# Reshaping a minibinder for the PolC exonuclease domain

The target is the exonuclease domain of PolC-type DNA polymerase III from Thermotoga petrophila.

Target sequence: FVVLDFETTGLDPQVDEIIEIGAVKIQDGQIVDEYHTLIKPSREISRRSSEITGITQEMLENKRSIEEVLPEFLGFLENSIIVAHNANFDYRFLRLWIKKVMGLDWERPYIDTLALAKSLLKMRSYSLDSVVEKLGLGPFRHHRALDDARVTAQVF

Starting minibinder: QSIEELRREYLREGREVDAELARLERQSRDPRQIAWIRMLRLFVAAWMVQVEDGDSPRGMRLAGQPLEAFKREVRKIAA

Co-folded model of the target and the binder:
């Protein structure tokens, strides 16, 4: 199983870009590997995106591009089952950008933990922080993709 | 096999997997194994809600892969 989270420049995978990947690989109940990278976007990130994500243009300037990262990240994923909070969002970004960058029609089964939260708790917010709070795991900062992936793994 | 028949079969098998995980949870004396079983039970529950809600872009055929992974984990724990 791989628990992942992305930070993006926006909500539309057609025009917005992935700028951070955080993922943990779990085997036999243990974290056996971790993947983390920032990704330099094709254009400077907006002030609004920087405020929402906590990721500045300075942090991204010397990072690899999506074209360099995607093949490596697909190698990390291998045949794992993907788990994410609101996984449909991250999955749409991943599929679209794999098609754009590599020309591949890529599909993978995934488990979306937000769907469970909606079914059980009927919360006004379905963010990862809200789910963690409702399950009594305490507040977590929603600033970094790797930290969010670790929190999602702990909730599940 | 229709999509509705496949959904019903997946949900039935998902409930069986969760029942076996619950049994293994009660039998285990290893806190790390108990935590893993609980995580797997949450993954099964999330997957079942997703199957029930009809996540159509993925198709019901792809939903079989998480189910087979859960069955493998059950066998590993029971061994």
């Amino acid at each position: 199983f791989v628990v992942l989270d992305f930070e993006t420049t926006g909500l539309d995978p057609q025009v917005d870009e992935i700028i951070e990947i955080g993922a943990v690989k779990i085997q036999d109940g243990q974290i056996v590997d971790e993947y983390h990278t920032l990704i330099k976007p094709s254009r400077e990130i907006s002030r609004r995106s920087s405020e929402i994500t906590g990721i500045t243009q300075e942090m991204l300037e010397n990072k690899r591009s999506i074209e360099e990262v995607l093949p490596e990240f697909l190698g990390f994923l291998e045949n794992s089952i993907i788990v994410a909070h609101n996984a449909n969002f991250d999955y749409r970004f991943l599929r679209l950008w794999i098609k754009k960058v590599m020309g591949l029609d890529w599909e993978r089964p995934y488990i979306d933990t937000l769907a469970l939260a909606k079914s059980l708790l009927k919360m006004r917010s379905y963010s990862l922080d809200s789910v963690v709070e409702k399950l009594g795991l305490g507040p977590f900062r929603h600033h970094r993709a790797l930290d969010d992936a670790r929190v999602t793994a702990q909730v599940f | 096999q229709s999509i509705e028949e496949l959904r019903r079969e997946y949900l039935r098998e998902g409930r069986e997997v969760d029942a076996e995980l619950a049994r293994l949870e009660r039998q285990s004396r290893d806190p790390r194994q108990i935590a893993w079983i609980r995580m797997l039970r949450l993954f099964v529950a999330a997957w079942m809600v997703q199957v029930e809600d009809g996540d159509s872009p993925r198709g019901m055929r792809l939903a079989g892969q998480p189910l087979e992974a859960f069955k493998r984990e059950v066998r590993k724990i029971a061994a």

None of these binders has been made or tested; every structure and binding effect is a computed prediction.

## The contacts around target F1 and I111

Is the prediction a gain, a loss or no change for the binder substitutions W36S and P66W? A large loss. In the starting design, W36 on helix 2 lies against target F1, I26, D28 and G29, while P66 on helix 3 meets target I81 and P109. The variant cannot be placed reliably. Serine gives up a broad aromatic surface and the new tryptophan may crowd its site, so either could be responsible. The starting design stays as the parent, the best design so far, on which the next step builds.

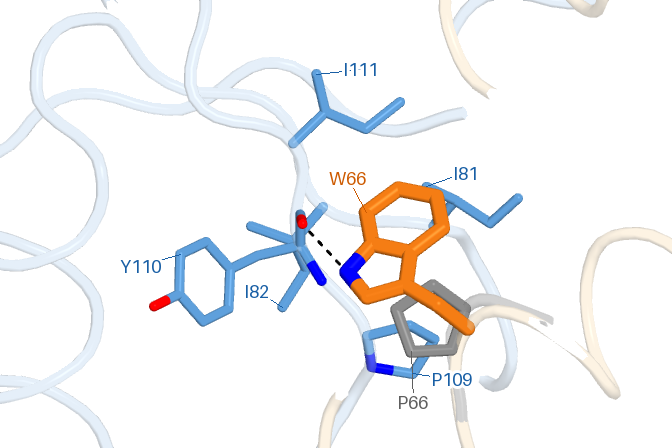
P66W near target I81, P109 and I111, with the old binder overlaid on the new pose, the old side chain gray, the new one orange and target residues blue. In every panel, a dashed line is a polar contact in that particular model; only those that persist from model to model count as bonds in the text.

Is predicted binding lost with Q50F and D55F? Yes, it declines. Binder Q50, on helix 2, hydrogen bonds to the backbone of target Y110 and D112. Phenylalanine rests against target D112 and A115 but cannot make those bonds, and the binder's new loop residue F55 only grazes target Y110. Trading hydrogen bonds for nonpolar contact looks like a poor bargain here.

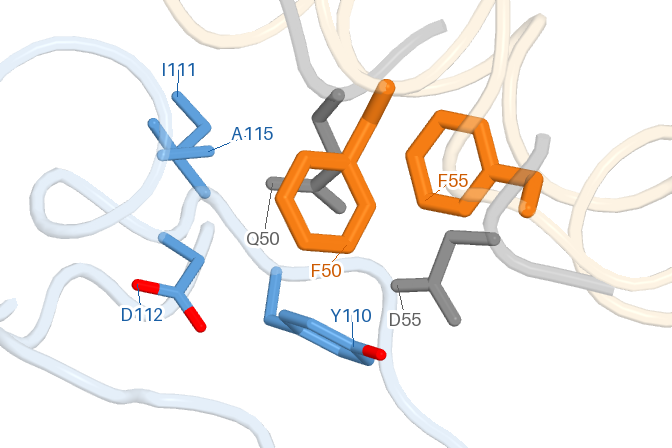
Q50F and D55F beside target Y110, I111, D112 and A115.

Might a variant with W36Q and F43S be expected to bind more poorly? Yes, far more poorly. Binder F43, on helix 2, sits against target F1, V83 and F156, sharing F1 with binder W36. With both rings replaced by polar side chains, no dependable binding arrangement emerges, probably because too much hydrophobic surface is gone.

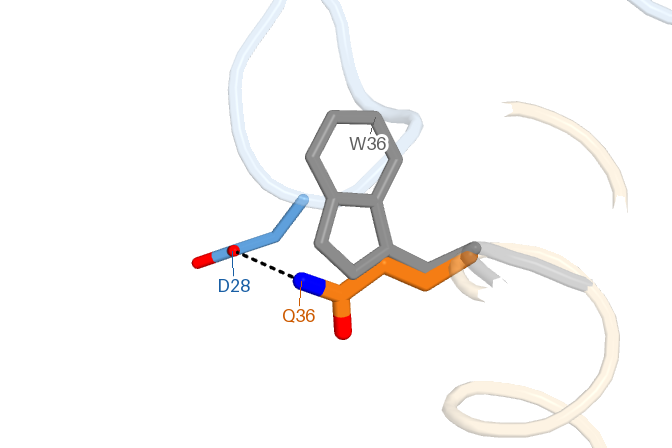
W36Q near target D28, with the old binder overlaid on the new pose.

What do F43I and D55M do to the modelled strength of the complex? They weaken it. Isoleucine meets target I111 in place of F1, V83 and F156, while binder M55 finds no lasting partner. The binder shifts: its R15 reaches target V155 and F156, but its L40 leaves target F1 and its E25 nears the similarly charged target D148. Being hydrophobic may not be enough at position 43.

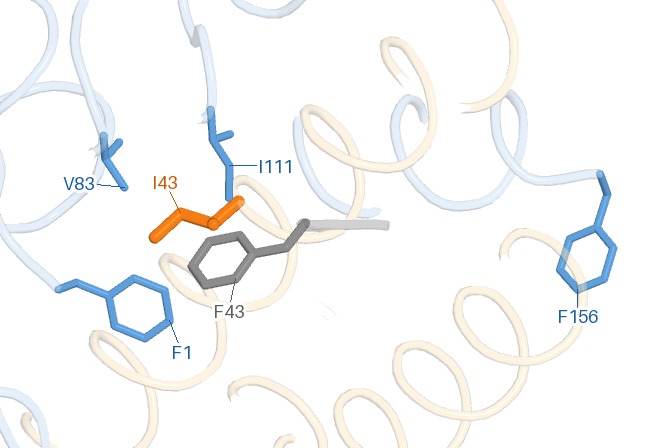
F43I among target F1, V83, I111 and F156.

## Along target L116 and P109

Up, down or flat: where does predicted binding go with L42V and R58F? About flat, so the parent stays. On helix 2, valine gives up leucine's contact with target F156 and just brushes L116. On helix 3, phenylalanine settles against target P109 and Y110, where arginine only skimmed E107. Binder R15 also gains backbone hydrogen bonds to target G136 and L137. Gains and losses may cancel.

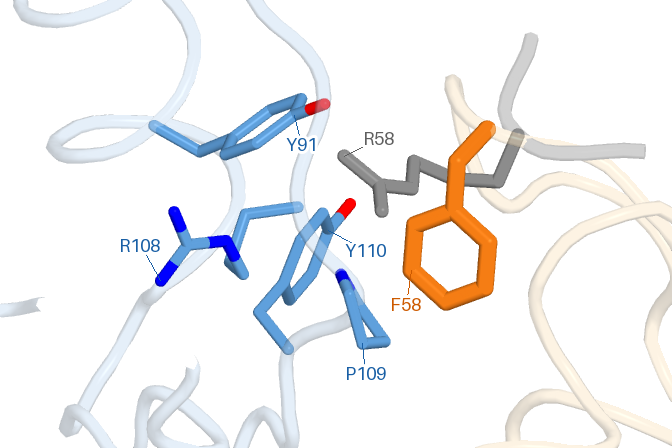
R58F near target Y91, P109 and Y110, with the old binder overlaid.

Should we expect a gain, a loss or no change from A46I and L62Y? A large loss. Binder A46 tucks helix 2 against target L116, and L62 on helix 3 lightly touches target E107 and P109. The variant has no trustworthy placement. Isoleucine may be too bulky for the alanine's space, though tyrosine could share the blame.

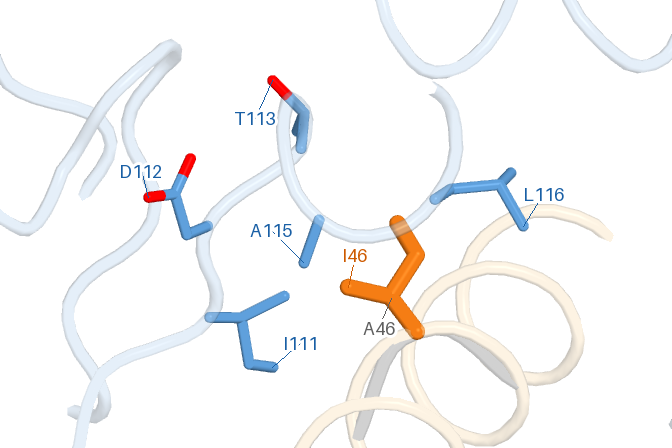
A46I near target I111, A115 and L116, with the old binder overlaid.

Do F43Y and P66Q cost binding in the prediction? Yes, heavily, and the binder's position becomes uncertain. Tyrosine adds a hydroxyl to the ring facing target F1 and V83, and glutamine brings an amide to the site by target I81 and P109. Burying polar groups without hydrogen-bond partners is costly, which could explain the decline.

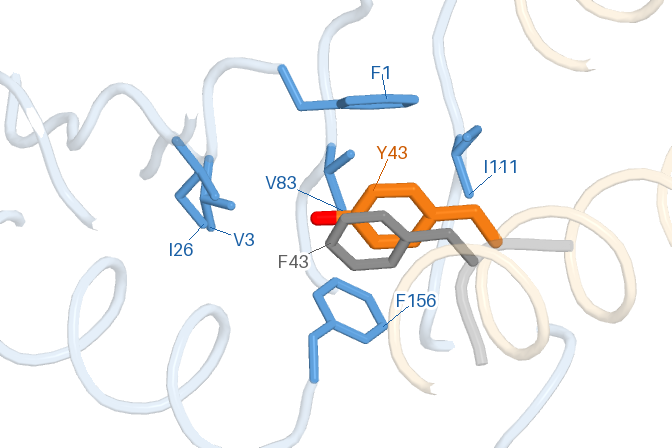
F43Y among target F1, V3, V83 and F156.

Would A45M with A69W be expected to bind more poorly? Yes, poorer binding is expected. Binder A45 on helix 2 contacts target L116, while A69 on helix 3 sits just within reach of target F1 and I81. Both replacements are much larger and might hold the helices off the surface, but the modelled complex is too uncertain to show it.

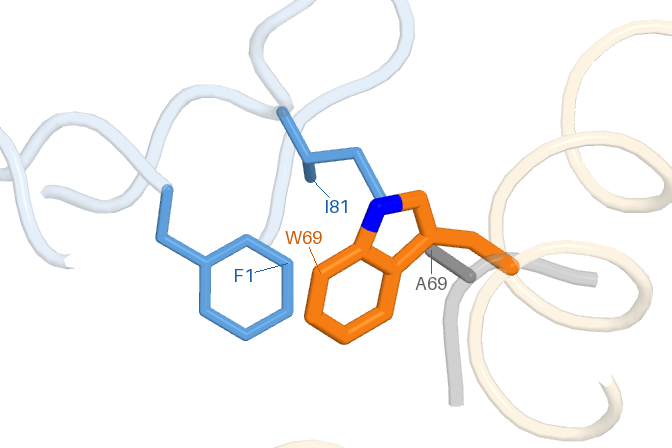
A69W beside target F1 and I81.

## The hydrophobic strands and their neighbors

What do L42I and P66I do to the predicted strength of the complex? They strengthen it, and this variant becomes the parent. Binder I42 retains leucine's contact with target F156. I66 keeps proline's partners, target I81 and P109, and adds I111, while binder L62 takes over from Q65 against target P109. Fuller coverage of this nonpolar patch is a plausible reason, although the step does not separate the two substitutions.

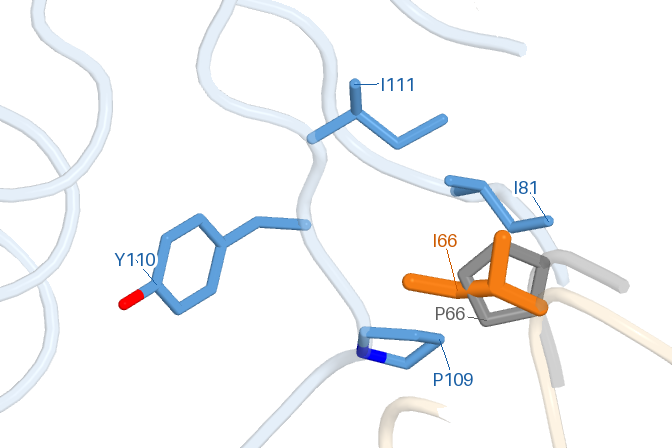
P66I beside target I81, P109, Y110 and I111.

Is computed binding up, down or flat with F43V and R61Y? Sharply down. In this parent, binder F43 touches target F1, V83, I111 and F156; valine keeps only I111. On helix 3, R61 loses its salt bridge to target E107, and tyrosine makes no steady contact in its place. Both the emptier hydrophobic site and the missing charge pair may matter.

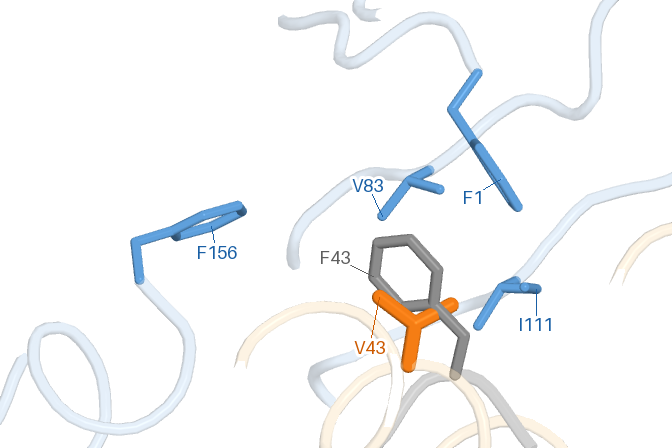
F43V among target F1, V83, I111 and F156.

Gain, loss or no change from F43W and Q65E? A predicted gain, and both are carried forward. Tryptophan holds on to target F1 and V83 and reaches V3, giving up I111 and F156. On helix 3, E65 rests against target P109, which glutamine hardly reached, and binder V49 gains contact with target L116. The larger ring may suit the hydrophobic strands better, but E65 could also contribute.

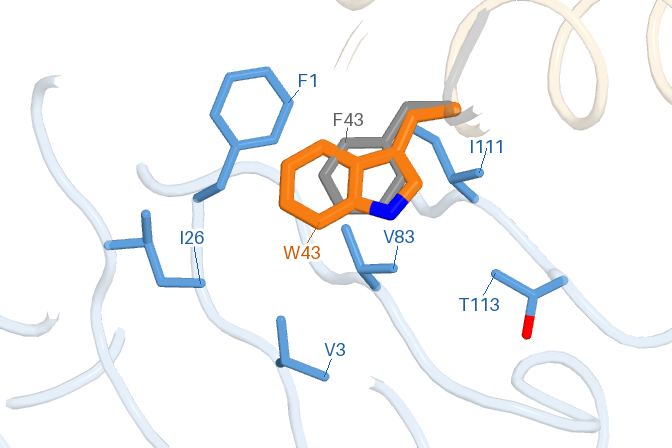
F43W near target F1, V3 and V83, with the old binder overlaid.

Is binding lost with W43I and Q50F? Yes, a steep decline is predicted, with no reliable bound arrangement. The binder loses both the ring against target F1, V3 and V83 and the amide bonded to the backbone of target Y110 and D112. This agrees with the earlier steps that put isoleucine at 43 or phenylalanine at 50.

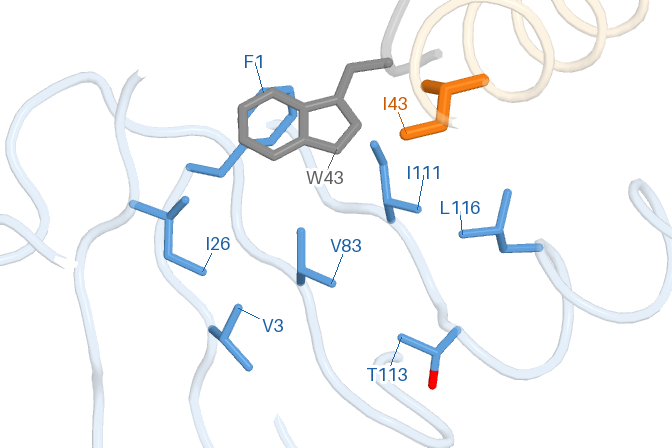
W43I among target F1, V3, V83 and I111.

Might M39Y and Q50I be expected to make a poorer binder? Yes, a much poorer one. Binder M39, on helix 2, has only a glancing contact with target I26, whereas Q50 bonds to the target backbone and lies against I111 and D112. Isoleucine's side chain cannot hydrogen bond, making it a likely culprit, but the variant's placement is unclear and tyrosine cannot be ruled out.

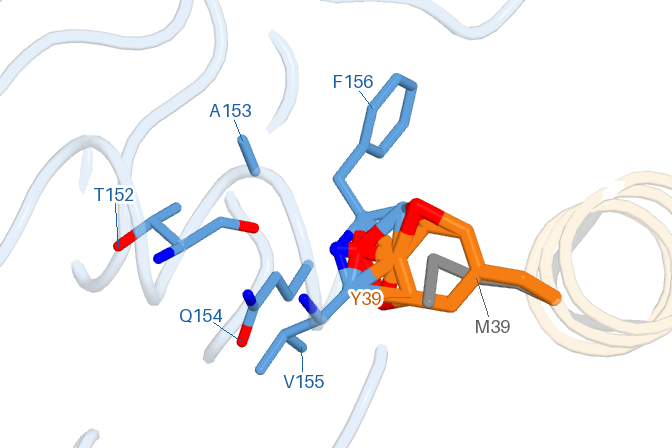
M39Y near target T152, V155 and F156, with the old binder overlaid.

## The loops around target L137 and P109

How do D18H and I42L affect the modelled strength of the complex? Not notably, and neither is kept. On helix 1, where D18 had no steady partner, histidine meets target L137 and hydrogen bonds to the backbone of G138. Leucine firms up a faint contact with target L116, and binder E25 pairs with target R150. However, binder W36 leaves target F1 and binder R38 approaches the positive R150, perhaps offsetting the additions.

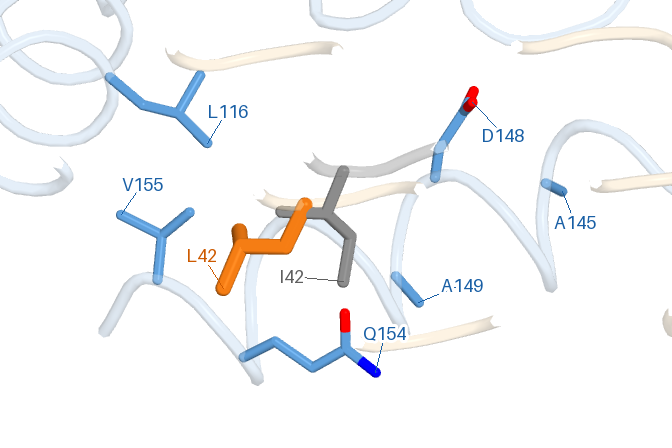
I42L near target L116, A145 and V155.

Up, down or flat for E9R with L62H? Predicted binding goes up, making this the parent. Binder L62 contacts only target P109, while histidine spreads across E107, R108 and P109; a polar ring may suit this partly charged loop. Binder W36 loses contact with target F1. Position 9, on helix 1, has no steady target contact before or after, though its charge reversal could act indirectly.

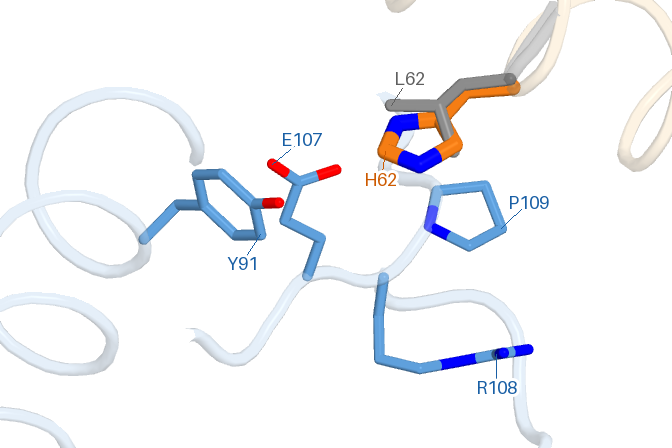
L62H beside target Y91, E107, R108 and P109.

Do I42L and I66T bring a predicted gain, a loss or no change? Essentially no change, so the parent stands. Leucine trades contact with target A145 for light touches on L116 and D148. Threonine keeps target I111 but loses I81 and P109. Other contacts may compensate: binder A69 picks up target I81, binder L40 meets target F1, and binder R41 bonds to the backbone of target G138.

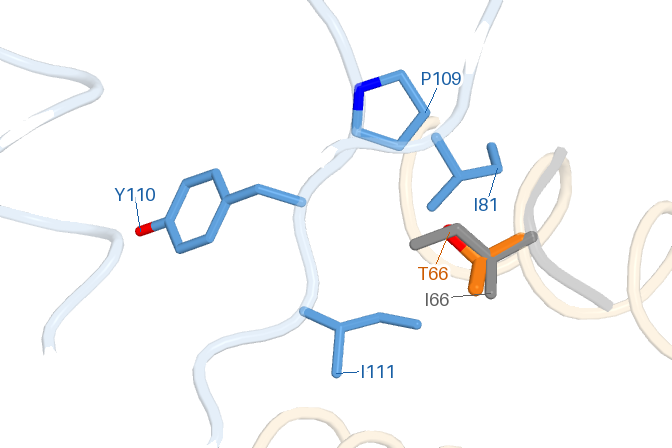
I66T beside target I81, P109, Y110 and I111.

Is modelled binding lost with D18E and A35T? No, it is roughly preserved, and the parent is unchanged. Glutamate lies against target L137, as aspartate does in this parent, and T35 on helix 2 comes just within reach of target T152 and F156. Binder E25 gains a salt bridge to target R141 while binder E65 loses its bridge to target R108, possibly an even exchange.

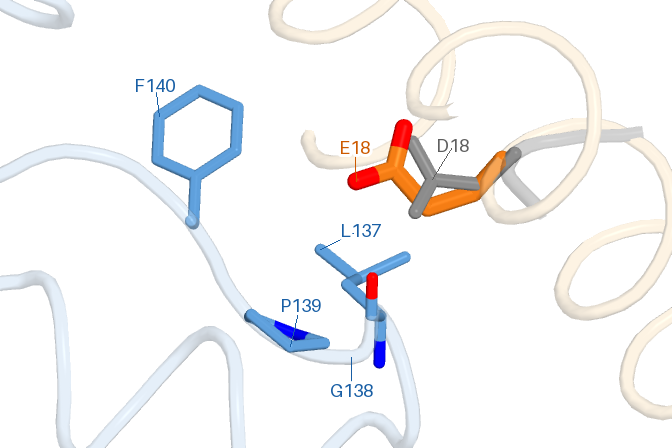
D18E beside target L137, G138, P139 and F140.

Should E52R with I66V be expected to bind less well? Yes, weaker binding is predicted. On helix 2, E52 has no steady partner, and arginine puts a positive charge near target K122. Valine keeps target I81 and I111 but loses P109, and the salt bridge from binder E65 to target R108 disappears. Repulsion and thinner contact with the loop could both contribute.

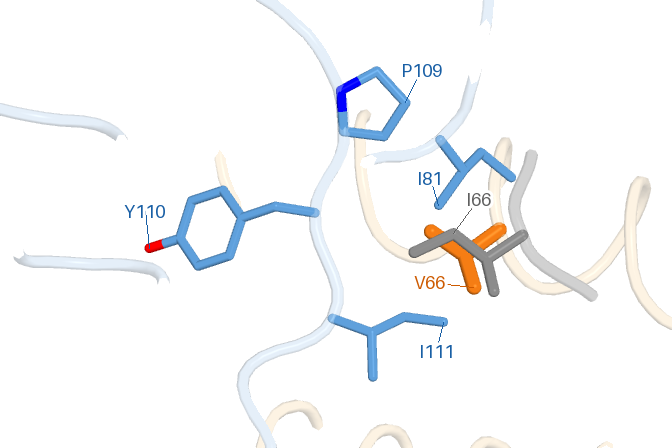
I66V beside target I81, P109, Y110 and I111.

What do I42W and I66M do to the computed strength of the complex? They weaken it greatly. Tryptophan exchanges target A145 for T113, L116, T152, V155 and F156, and methionine adds target Y110 to isoleucine's partners. Binder R58 and H62 lose their close fit with target E107 and R108, respectively, but the contacts do not readily explain so large a drop.

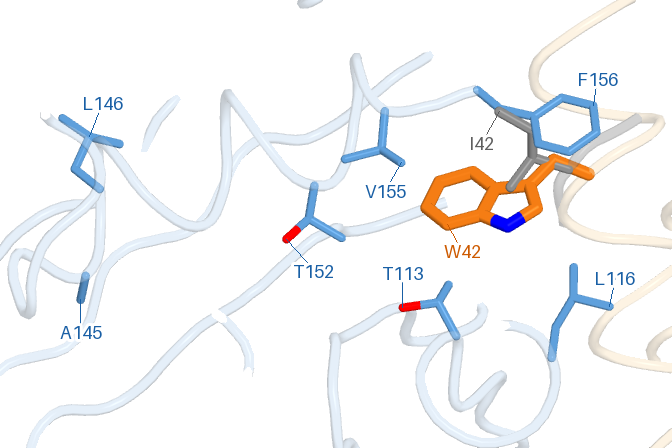
I42W among target T113, L116, A145, T152, V155 and F156.

## The whole interface

The best design carries E9R, L42I, F43W, L62H, Q65E and P66I. Its interface is modelled with confidence, and it is predicted to bind far better than the start.

Final sequence: QSIEELRRRYLREGREVDAELARLERQSRDPRQIAWIRMLRIWVAAWMVQVEDGDSPRGMRHAGEILEAFKREVRKIAA

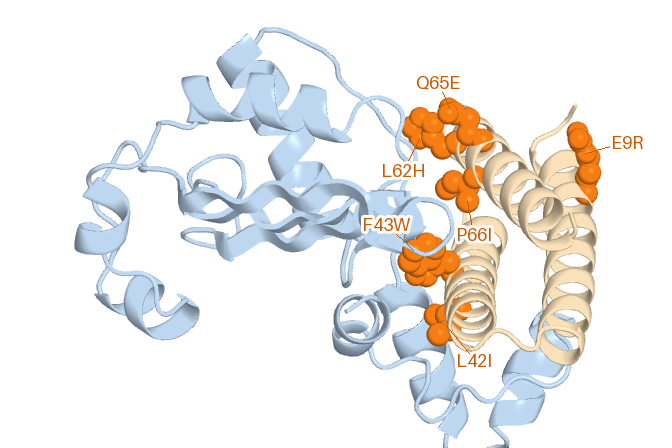
The final complex, with the target pale blue, the binder pale orange and side chains that differ from the start as orange spheres.

Because the substitutions come in pairs, the lessons for single positions are inferences. The predictions favor a large aromatic side chain at binder position 43, with tryptophan against target F1, V3 and V83 in the best design. Every variant with serine, valine, isoleucine or tyrosine there does worse. They also favor keeping binder W36 against target I26, D28 and G29, and binder Q50, whose amide bonds to the backbone of target Y110 and D112.

On helix 3, the favored combination puts I66 against target I81, P109 and I111, with H62 and E65 along the loop around target R108. Binder position 66 tolerates threonine in one pairing, and position 42 accepts leucine, isoleucine or valine. Extra contacts from helix 1 to the loop at target L137 bring no clear predicted benefit.

The predictions argue against enlarging the binder's alanines at 45 and 46, replacing Q50 with a hydrophobic residue, placing positive charge near target K122, or putting tryptophan at 42 or 66. They favor aromatic coverage of the target's strands and a hydrogen-bonding partner for its backbone, with modestly sized side chains around them.